Mutational analysis of a minibinder against an IrrE N-terminal-like domain

The target is an IrrE N-terminal-like domain-containing protein from Bacillota.

Target sequence: MSKYESLLRETPVLLSEQADLPDQIKGLYIETKAIQAILLSRSLRTSSEKACILAEELGHYYTSAGDITDQSTLVNRKQEKRARNWGFEKLIPLSELVRAYIGGCRNAFEIADFLEVTEEFLKESIVHYQEKYGQMVVLDRFTLYFDPLGVAELFASSKR

Starting binder sequence: KIKIHASGMDKKTERKLKEVFSDVAEDLDDDLAELQESGEDSKAILELIEKGLKYAFKHSLED

Modelled complex:
Amino acid sequence: MSKYESLLRETPVLLSEQADLPDQIKGLYIETKAIQAILLSRSLRTSSEKACILAEELGHYYTSAGDITDQSTLVNRKQEKRARNWGFEKLIPLSELVRAYIGGCRNAFEIADFLEVTEEFLKESIVHYQEKYGQMVVLDRFTLYFDPLGVAELFASSKR
Amino acid sequence: KIKIHASGMDKKTERKLKEVFSDVAEDLDDDLAELQESGEDSKAILELIEKGLKYAFKHSLED
């Protein structure tokens, strides 16, 4: 089951997978008093593209604060960033980055293919993690580095 | 209370779309609620949303 199909199964709102949207719109999250819905553009071509867009729209669902009447560019930018960050962590958990590297992936193309996401989405997720954690993060017996992306295994005692 | 977020669009166009579609969505909200209460399937609800959005987007660009 693809990452996209798995995400579809988790989607808690109305969903259109093949919406006839203007070419400039890849996905849309709409919430009214009556309904909550996600529309994915029929122009999306790959399972990886669909997964990435769906994750962003789900990010809007999970991270939206009430009615936002302030239409300033700054407020909109922050909301979009929160939604994208949710999507990055949903589709690319830090443990999955470690798994890709341990599994033999060594470049952006191989890692993105392993994770079933686009290379652009992967690049953006790494920037997000670098902003959140700095140059590296420790995960159990591994250290994950973000620039350049890499994994080192720790020889630390497991008794700690 | 209507939240609209679009992906793949520049910020100015997205802002204008939000304004225009929010007005259309308020007009549609009672129809959407009626469709949901009547037990209409999700396809009918989604089609109404898509038609409203296309109408709103088309008219926002004609200015």

All structures and binding outcomes described here are computational predictions, and none comes from an assay.

1. Lys54Leu, in the binder's second helix, is predicted to leave binding about the same. The lysine lies against target Asp20 and forms a salt bridge with it, whereas leucine rests on Pro22 of the same target loop. The salt bridge appears to be replaceable, perhaps because a nonpolar contact compensates for it. The starting design remains the running best.

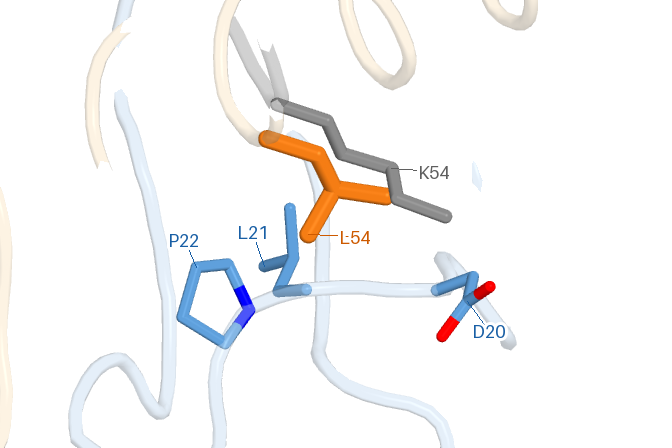
Lys54Leu is shown near target Asp20, Leu21 and Pro22, with the old side chain in gray, the new one in orange and target residues in blue. Here and below, any dashes link polar atoms that lie close in one sampled model; some don't hold up in repeat predictions, and the text doesn't count them.

2. For Lys1Tyr, at the binder's N-terminus, combined with Leu32Tyr in its first helix, the predicted effect is neutral. Both original residues only graze the target. Tyr1 hydrogen bonds to target Glu31 and lies against Thr32, Lys33 and Ile68, while Tyr32 meets target Leu14, Ala34 and Ile35. Binder His5 also gains a hydrogen bond to target Glu80. These added contacts bring no clear predicted benefit, and neither mutation is kept.

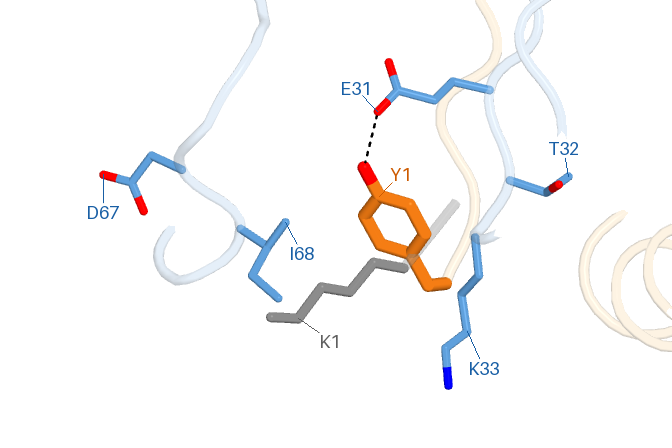
Lys1Tyr is shown with target Glu31, Thr32, Lys33, Asp67 and Ile68.

3. Lys1Gly, together with His5Phe in the binder's strand, makes little difference to predicted binding. Like the lysine, Gly1 has only marginal contact. Phe5 preserves the histidine's backbone hydrogen bond to target Tyr29 and its side-chain contacts with Tyr29 and His60, and also reaches Gln79. Elsewhere, binder Leu53 gains contact with target Ile30, while binder Ile49 loses target Leu39. The site seems to accept either ring, and the running best is unchanged.

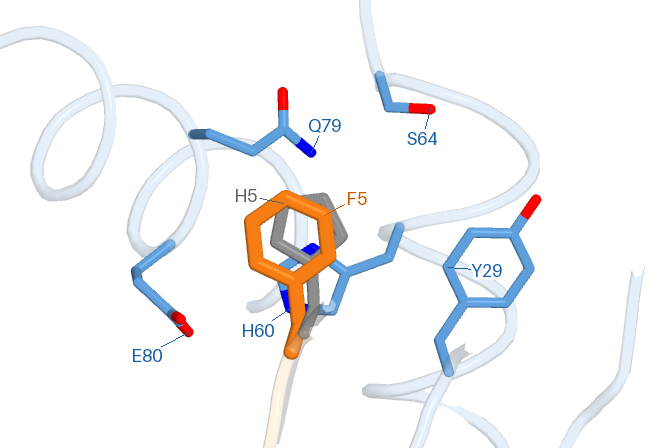
His5Phe is shown among target Tyr29, His60, Ser64, Gln79 and Glu80.

4. Ala25Ser and Ile45Tyr, in the binder's first and second helices respectively, are together predicted to weaken binding. Position 25 has no consistent target contact with either residue. Tyr45 retains the isoleucine's contact with target Leu14 and adds Ile35, but binder Asp29 loses its hydrogen bonds to target Thr32 and the Ala34 backbone. The bulky ring may disturb this end of the interface, or serine, a poorer helix former than alanine, may unsettle the first helix. The variant cannot separate these possibilities and is dropped.

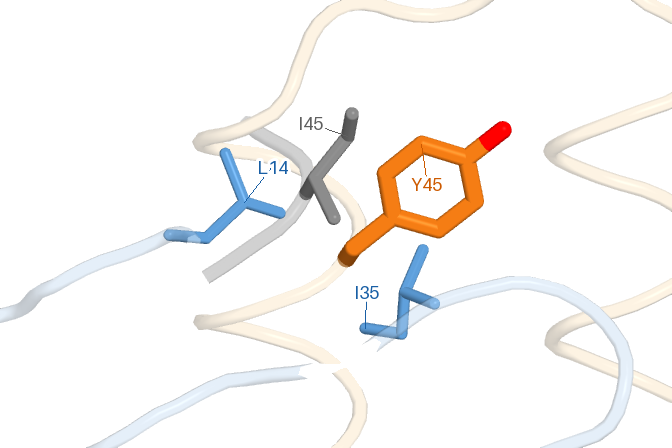
Ile45Tyr is shown beside target Leu14 and Ile35.

5. Shortening a side chain in the second helix with Glu50Asp is predicted to have little effect on binding. The glutamate hydrogen bonds to target Ser16 and contacts Ala19 and Leu39, whereas the aspartate merely brushes Asp20. New nonpolar contacts may offset the loss: binder Leu53, Phe57 and Leu61 now meet target Ile30, Leu21 and Pro22, respectively. Glu50 is retained.

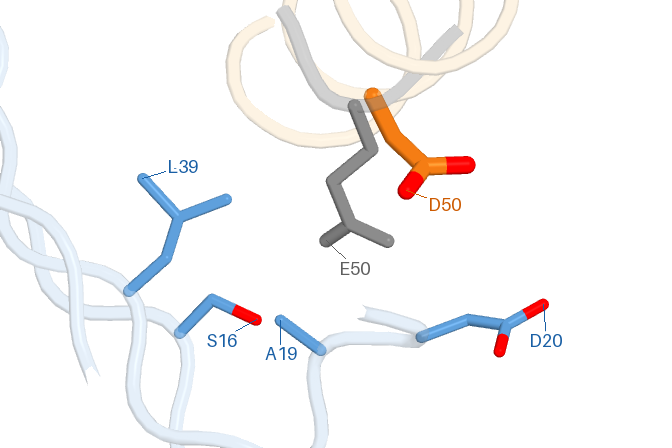
Glu50Asp is shown with target Ser16, Ala19, Asp20 and Leu39.

6. The predicted effect of Ile4Asp in the strand with Arg15Tyr in the first helix is close to neutral. Ile4 lightly touches target Leu28 and Tyr29, but Asp4 has no persistent target contact, and neither residue at position 15 has one. The binder settles into a different position. Its Ile2 and Lys3 release target Thr32 and Glu31, breaking a backbone hydrogen bond, while its Phe21 gains target Pro22 and Leu28 and its Lys18 also reaches Leu28. The variant seems to trade one set of contacts for another and is not carried forward.

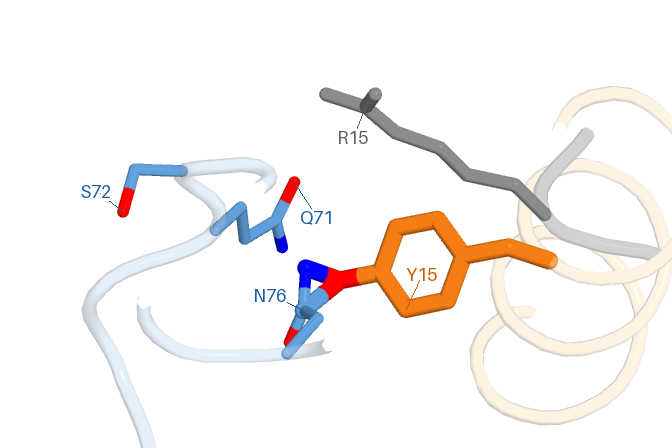
Arg15Tyr is shown near target Gln71, Ser72 and Asn76, with the old binder superimposed on the new pose.

7. Ala6Val, in the binder's strand, is predicted to strengthen binding by a large margin. Alanine only skims target Ile25, Gly27 and Leu28, whereas valine sits firmly against Ile25. The neighboring binder His5 gains contact with target Glu56 and hydrogen bonds to Glu57 and His60, although binder Leu53 loses target Leu28. Valine probably fills nonpolar space that alanine leaves open. Its β-branched side chain also favors strand geometry, which may steady the pairing with the target's strand. This variant becomes the running best.

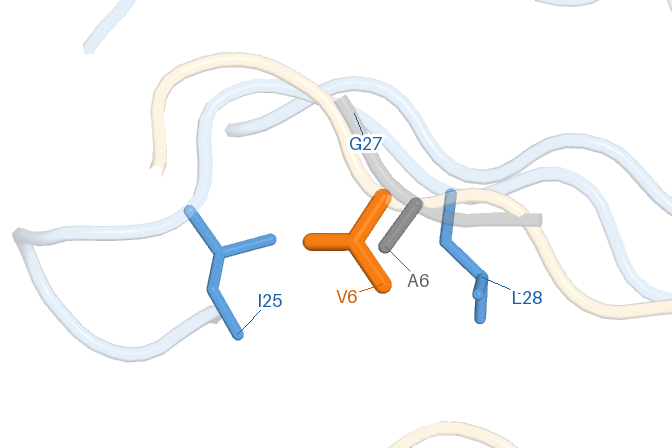
Ala6Val is shown beside target Ile25, Gly27 and Leu28.

8. Combining Ser7Ala in the strand with Phe57Met in the second helix leaves the predicted stability of the complex essentially unchanged. Ala7 gives up the serine's hydrogen bonds to target Glu56 and Glu57, but keeps the backbone bonds to Lys26 and Gly27 and nestles against Gly27 and Ile53. Met57 covers target Pro22 and Gln24 as the phenylalanine does. The backbone pairing at position 7 may therefore matter more than the hydroxyl. The Ala6Val design remains the running best.

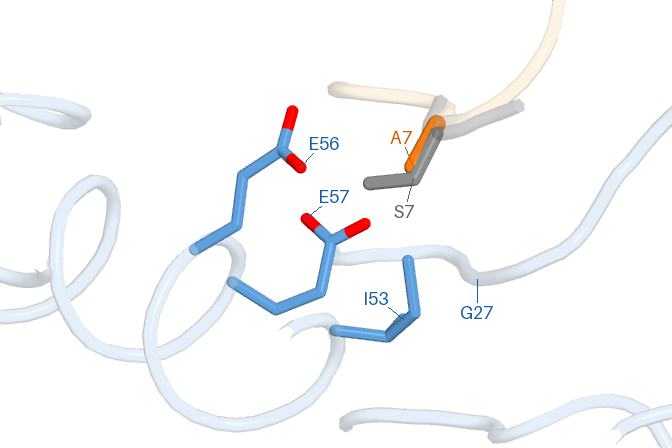
Ser7Ala is shown with target Gly27, Ile53, Glu56 and Glu57.

9. His5Phe in the strand and Asp29Glu in the first helix are jointly predicted to stabilize the complex. Phe5 loses the histidine's hydrogen bonds to target Glu57 and His60 and its contact with Glu56. It keeps the backbone bond to Tyr29 and lies against Tyr29, His60 and Gln79. Glu29 preserves the aspartate's hydrogen bonds to target Thr32 and the Ala34 backbone, and the longer side chain also touches Lys33 and bonds to its backbone. In addition, binder Ile4 meets target Ile30, and binder Gln36 and Ile45 meet target Ile35.

A closer fit to this target loop is a plausible contributor, especially as His5Phe brings no predicted gain in variant 3. That variant has a different background and partner mutation, however, so neither change can be credited alone. Both join Val6 in the running best.

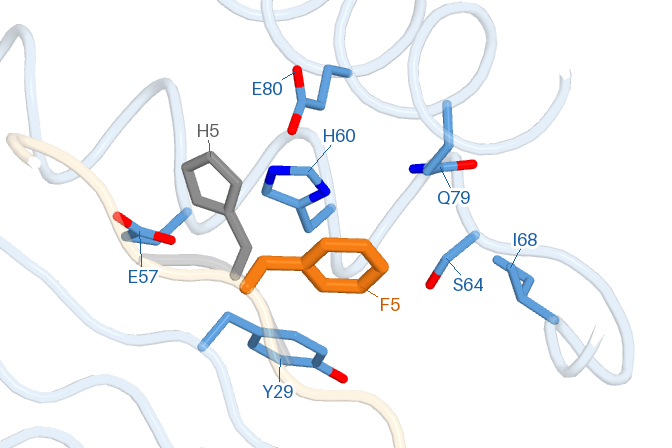
His5Phe is shown with target residues including Tyr29, Glu57, His60 and Gln79.

10. Leu53Val, in the second helix, has a negative predicted effect. Leucine reaches target Ile25, while the shorter valine touches Leu28 instead. Binder Phe21 loses target Leu28, binder Ile4 loses target Ile30, and Glu29 loses its hydrogen bond to target Thr32. Valine, which helps in the strand at position 6, is less suited to a helix, and its shorter reach probably rearranges the nonpolar cluster here. Leu53 stays.

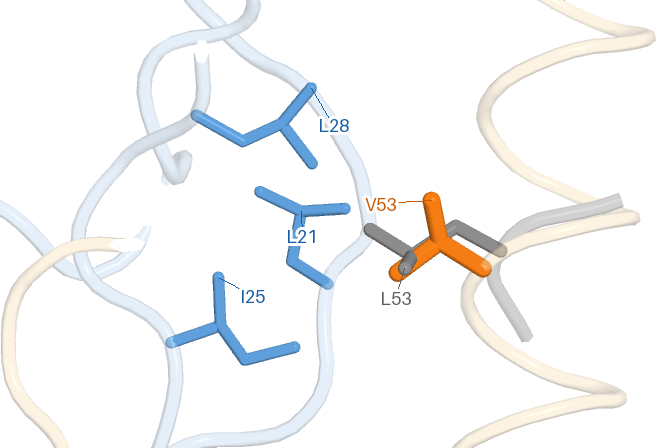
Leu53Val is shown near target Leu21, Ile25 and Leu28.

11. Ile49Lys, also in the second helix, is predicted to destabilize the complex severely. The isoleucine sits against Ile30 and Leu39 on the target's strands. With lysine, the binder cannot be placed reliably on the target, so no new contacts can be assigned. The likely cause is the cost of burying a charge among hydrophobic side chains. The mutation is discarded.

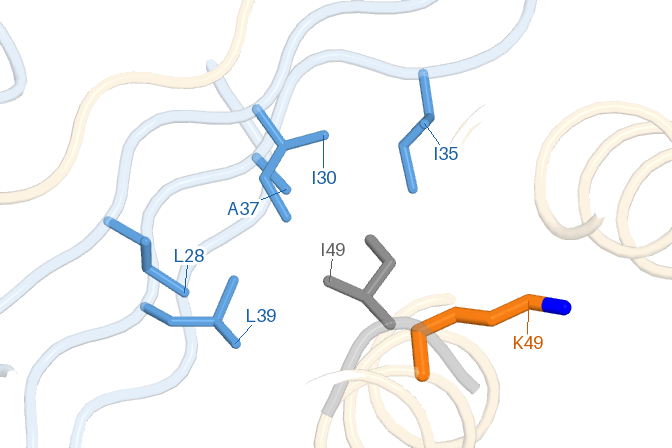
Ile49Lys is shown with target Leu28, Ile30, Ile35, Ala37 and Leu39.

12. With Ile2Val near the N-terminus and Leu46Tyr in the second helix, predicted binding is about level with the running best. Val2 maintains the contact with target Thr32. Tyr46 spans target Leu14, Leu15 and Ser16 as the leucine does, and adds a hydrogen bond to the Leu15 backbone. Binder Ile4 and Ile45, however, lose target Ile30 and Ile35, respectively. Position 46 appears to have room for a ring, but the pair is not adopted.

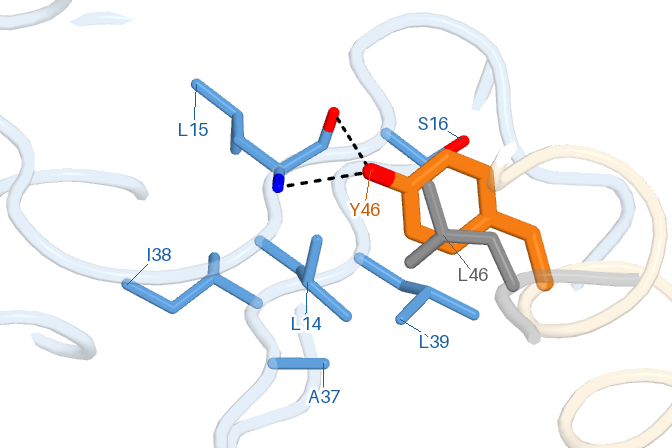
Leu46Tyr is shown with target Leu14, Leu15, Ser16 and Leu39.

13. Gln36Val in the first helix, paired with Leu53Val in the second, is predicted to weaken binding. Contact at position 36 moves from target Ile35 to Ala34, and at position 53 it again moves from target Ile25 to Leu28. Binder Phe21 loses both target Leu28 and Ile30, and binder Ile4 also loses Ile30, although binder Lys18 forms a salt bridge with target Glu80. Given variant 10, Leu53Val could account for the result, leaving the role of Gln36Val uncertain. Neither is kept.

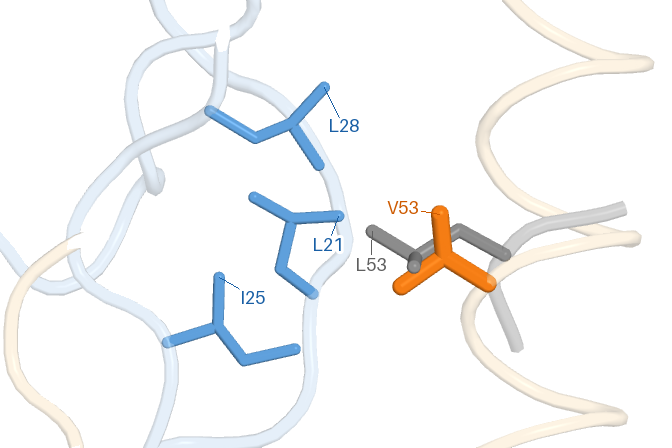
Leu53Val is shown with target Leu21, Ile25 and Leu28.

14. Met9Leu, in the loop after the binder's strand, produces no clear change in predicted binding. Both side chains rest on target Gln24 and Ile25, consistent with their similar size and nonpolar character. Binder Phe57 gains target Ile25, while binder Gln36 and Ile45 lose target Ile35. The running best keeps Met9.

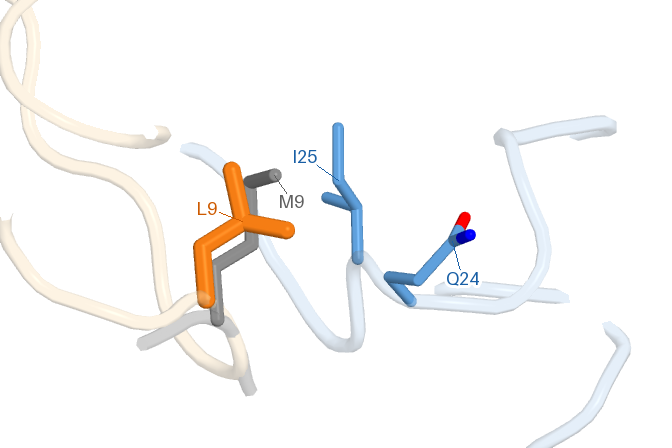
Met9Leu is shown beside target Gln24 and Ile25.

15. For Asp31Glu, in the first helix, the predicted effect is neutral. Neither residue makes lasting contact with the target, and the charge is conserved, so the interface presumably has little to respond to. The mutation is not carried forward.

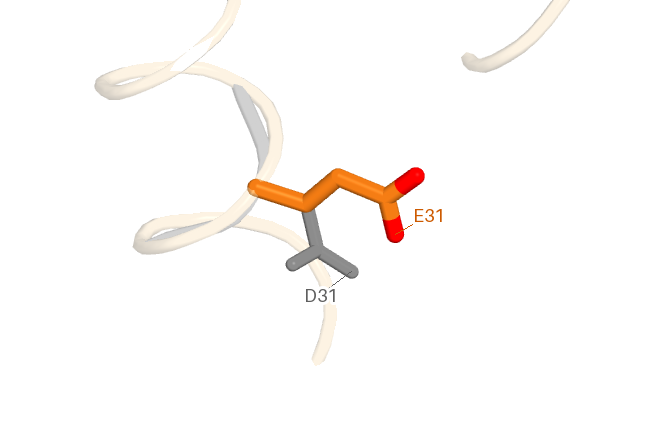
Asp31Glu is shown with no target residue close enough to be drawn.

16. Phe57Tyr, in the second helix, is predicted to leave the complex about as stable as before. Tyrosine keeps the phenylalanine's contact with target Pro22, loses that with Gln24, and makes no hydrogen bond to the target. Together with the methionine in variant 8, this suggests that several large side chains can cover the proline. Phe57 is retained.

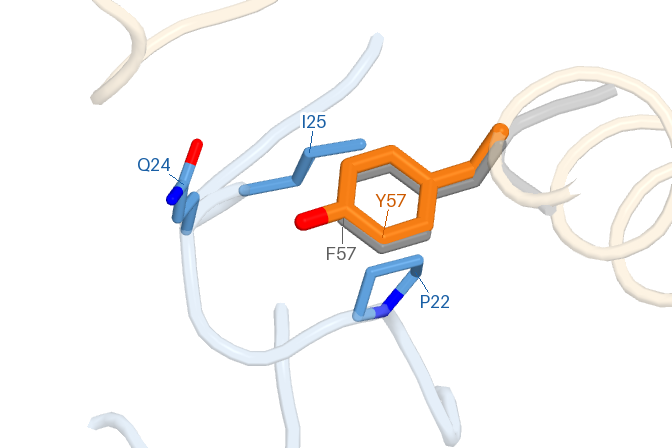
Phe57Tyr is shown near target Pro22, Gln24 and Ile25.

The best design overall is variant 9, which carries His5Phe, Ala6Val and Asp29Glu. Its interface is modelled with confidence, and it is predicted to bind much more strongly than the starting design.

Final binder sequence: KIKIFVSGMDKKTERKLKEVFSDVAEDLEDDLAELQESGEDSKAILELIEKGLKYAFKHSLED

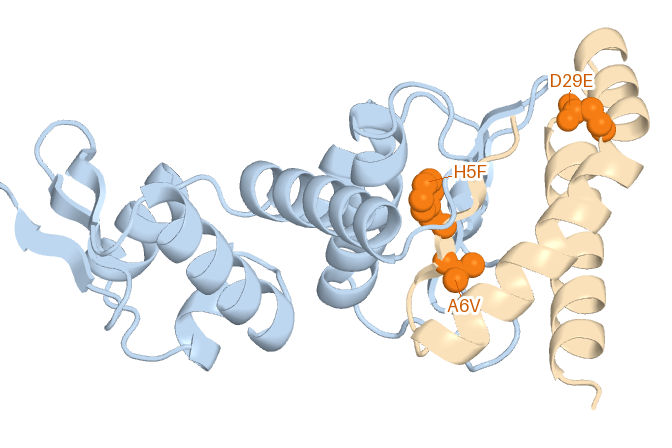
The final complex is shown with the target in pale blue, the binder in pale orange and the side chains that differ from the start as orange spheres.

For this target, the predictions favor a binder strand that pairs through its backbone, at positions 3, 5 and 7, with the target's strand from Lys26 to Glu31. Valine at binder position 6, next to target Ile25, gives the largest predicted gain. The favored design also has phenylalanine at position 5, against target Tyr29 and His60, and glutamate at position 29, hydrogen bonded to the target loop from Thr32 to Ala34, though these two are supported only as a pair.

The predictions also favor hydrophobic helix residues over target Ile25, Leu28, Ile30 and Leu39, supplied by binder Phe21, Ile49 and Leu53. A charge at position 49 and the shorter valine at position 53 are best avoided, as is the combination of Ser25 and Tyr45. Binder positions 9, 46 and 57 accept the other sizeable, uncharged side chains tried, and the side-chain polar contacts at positions 7, 50 and 54 appear replaceable. Extra contacts at the edges offer little predicted benefit compared with a well-seated strand and a closely fitting nonpolar center.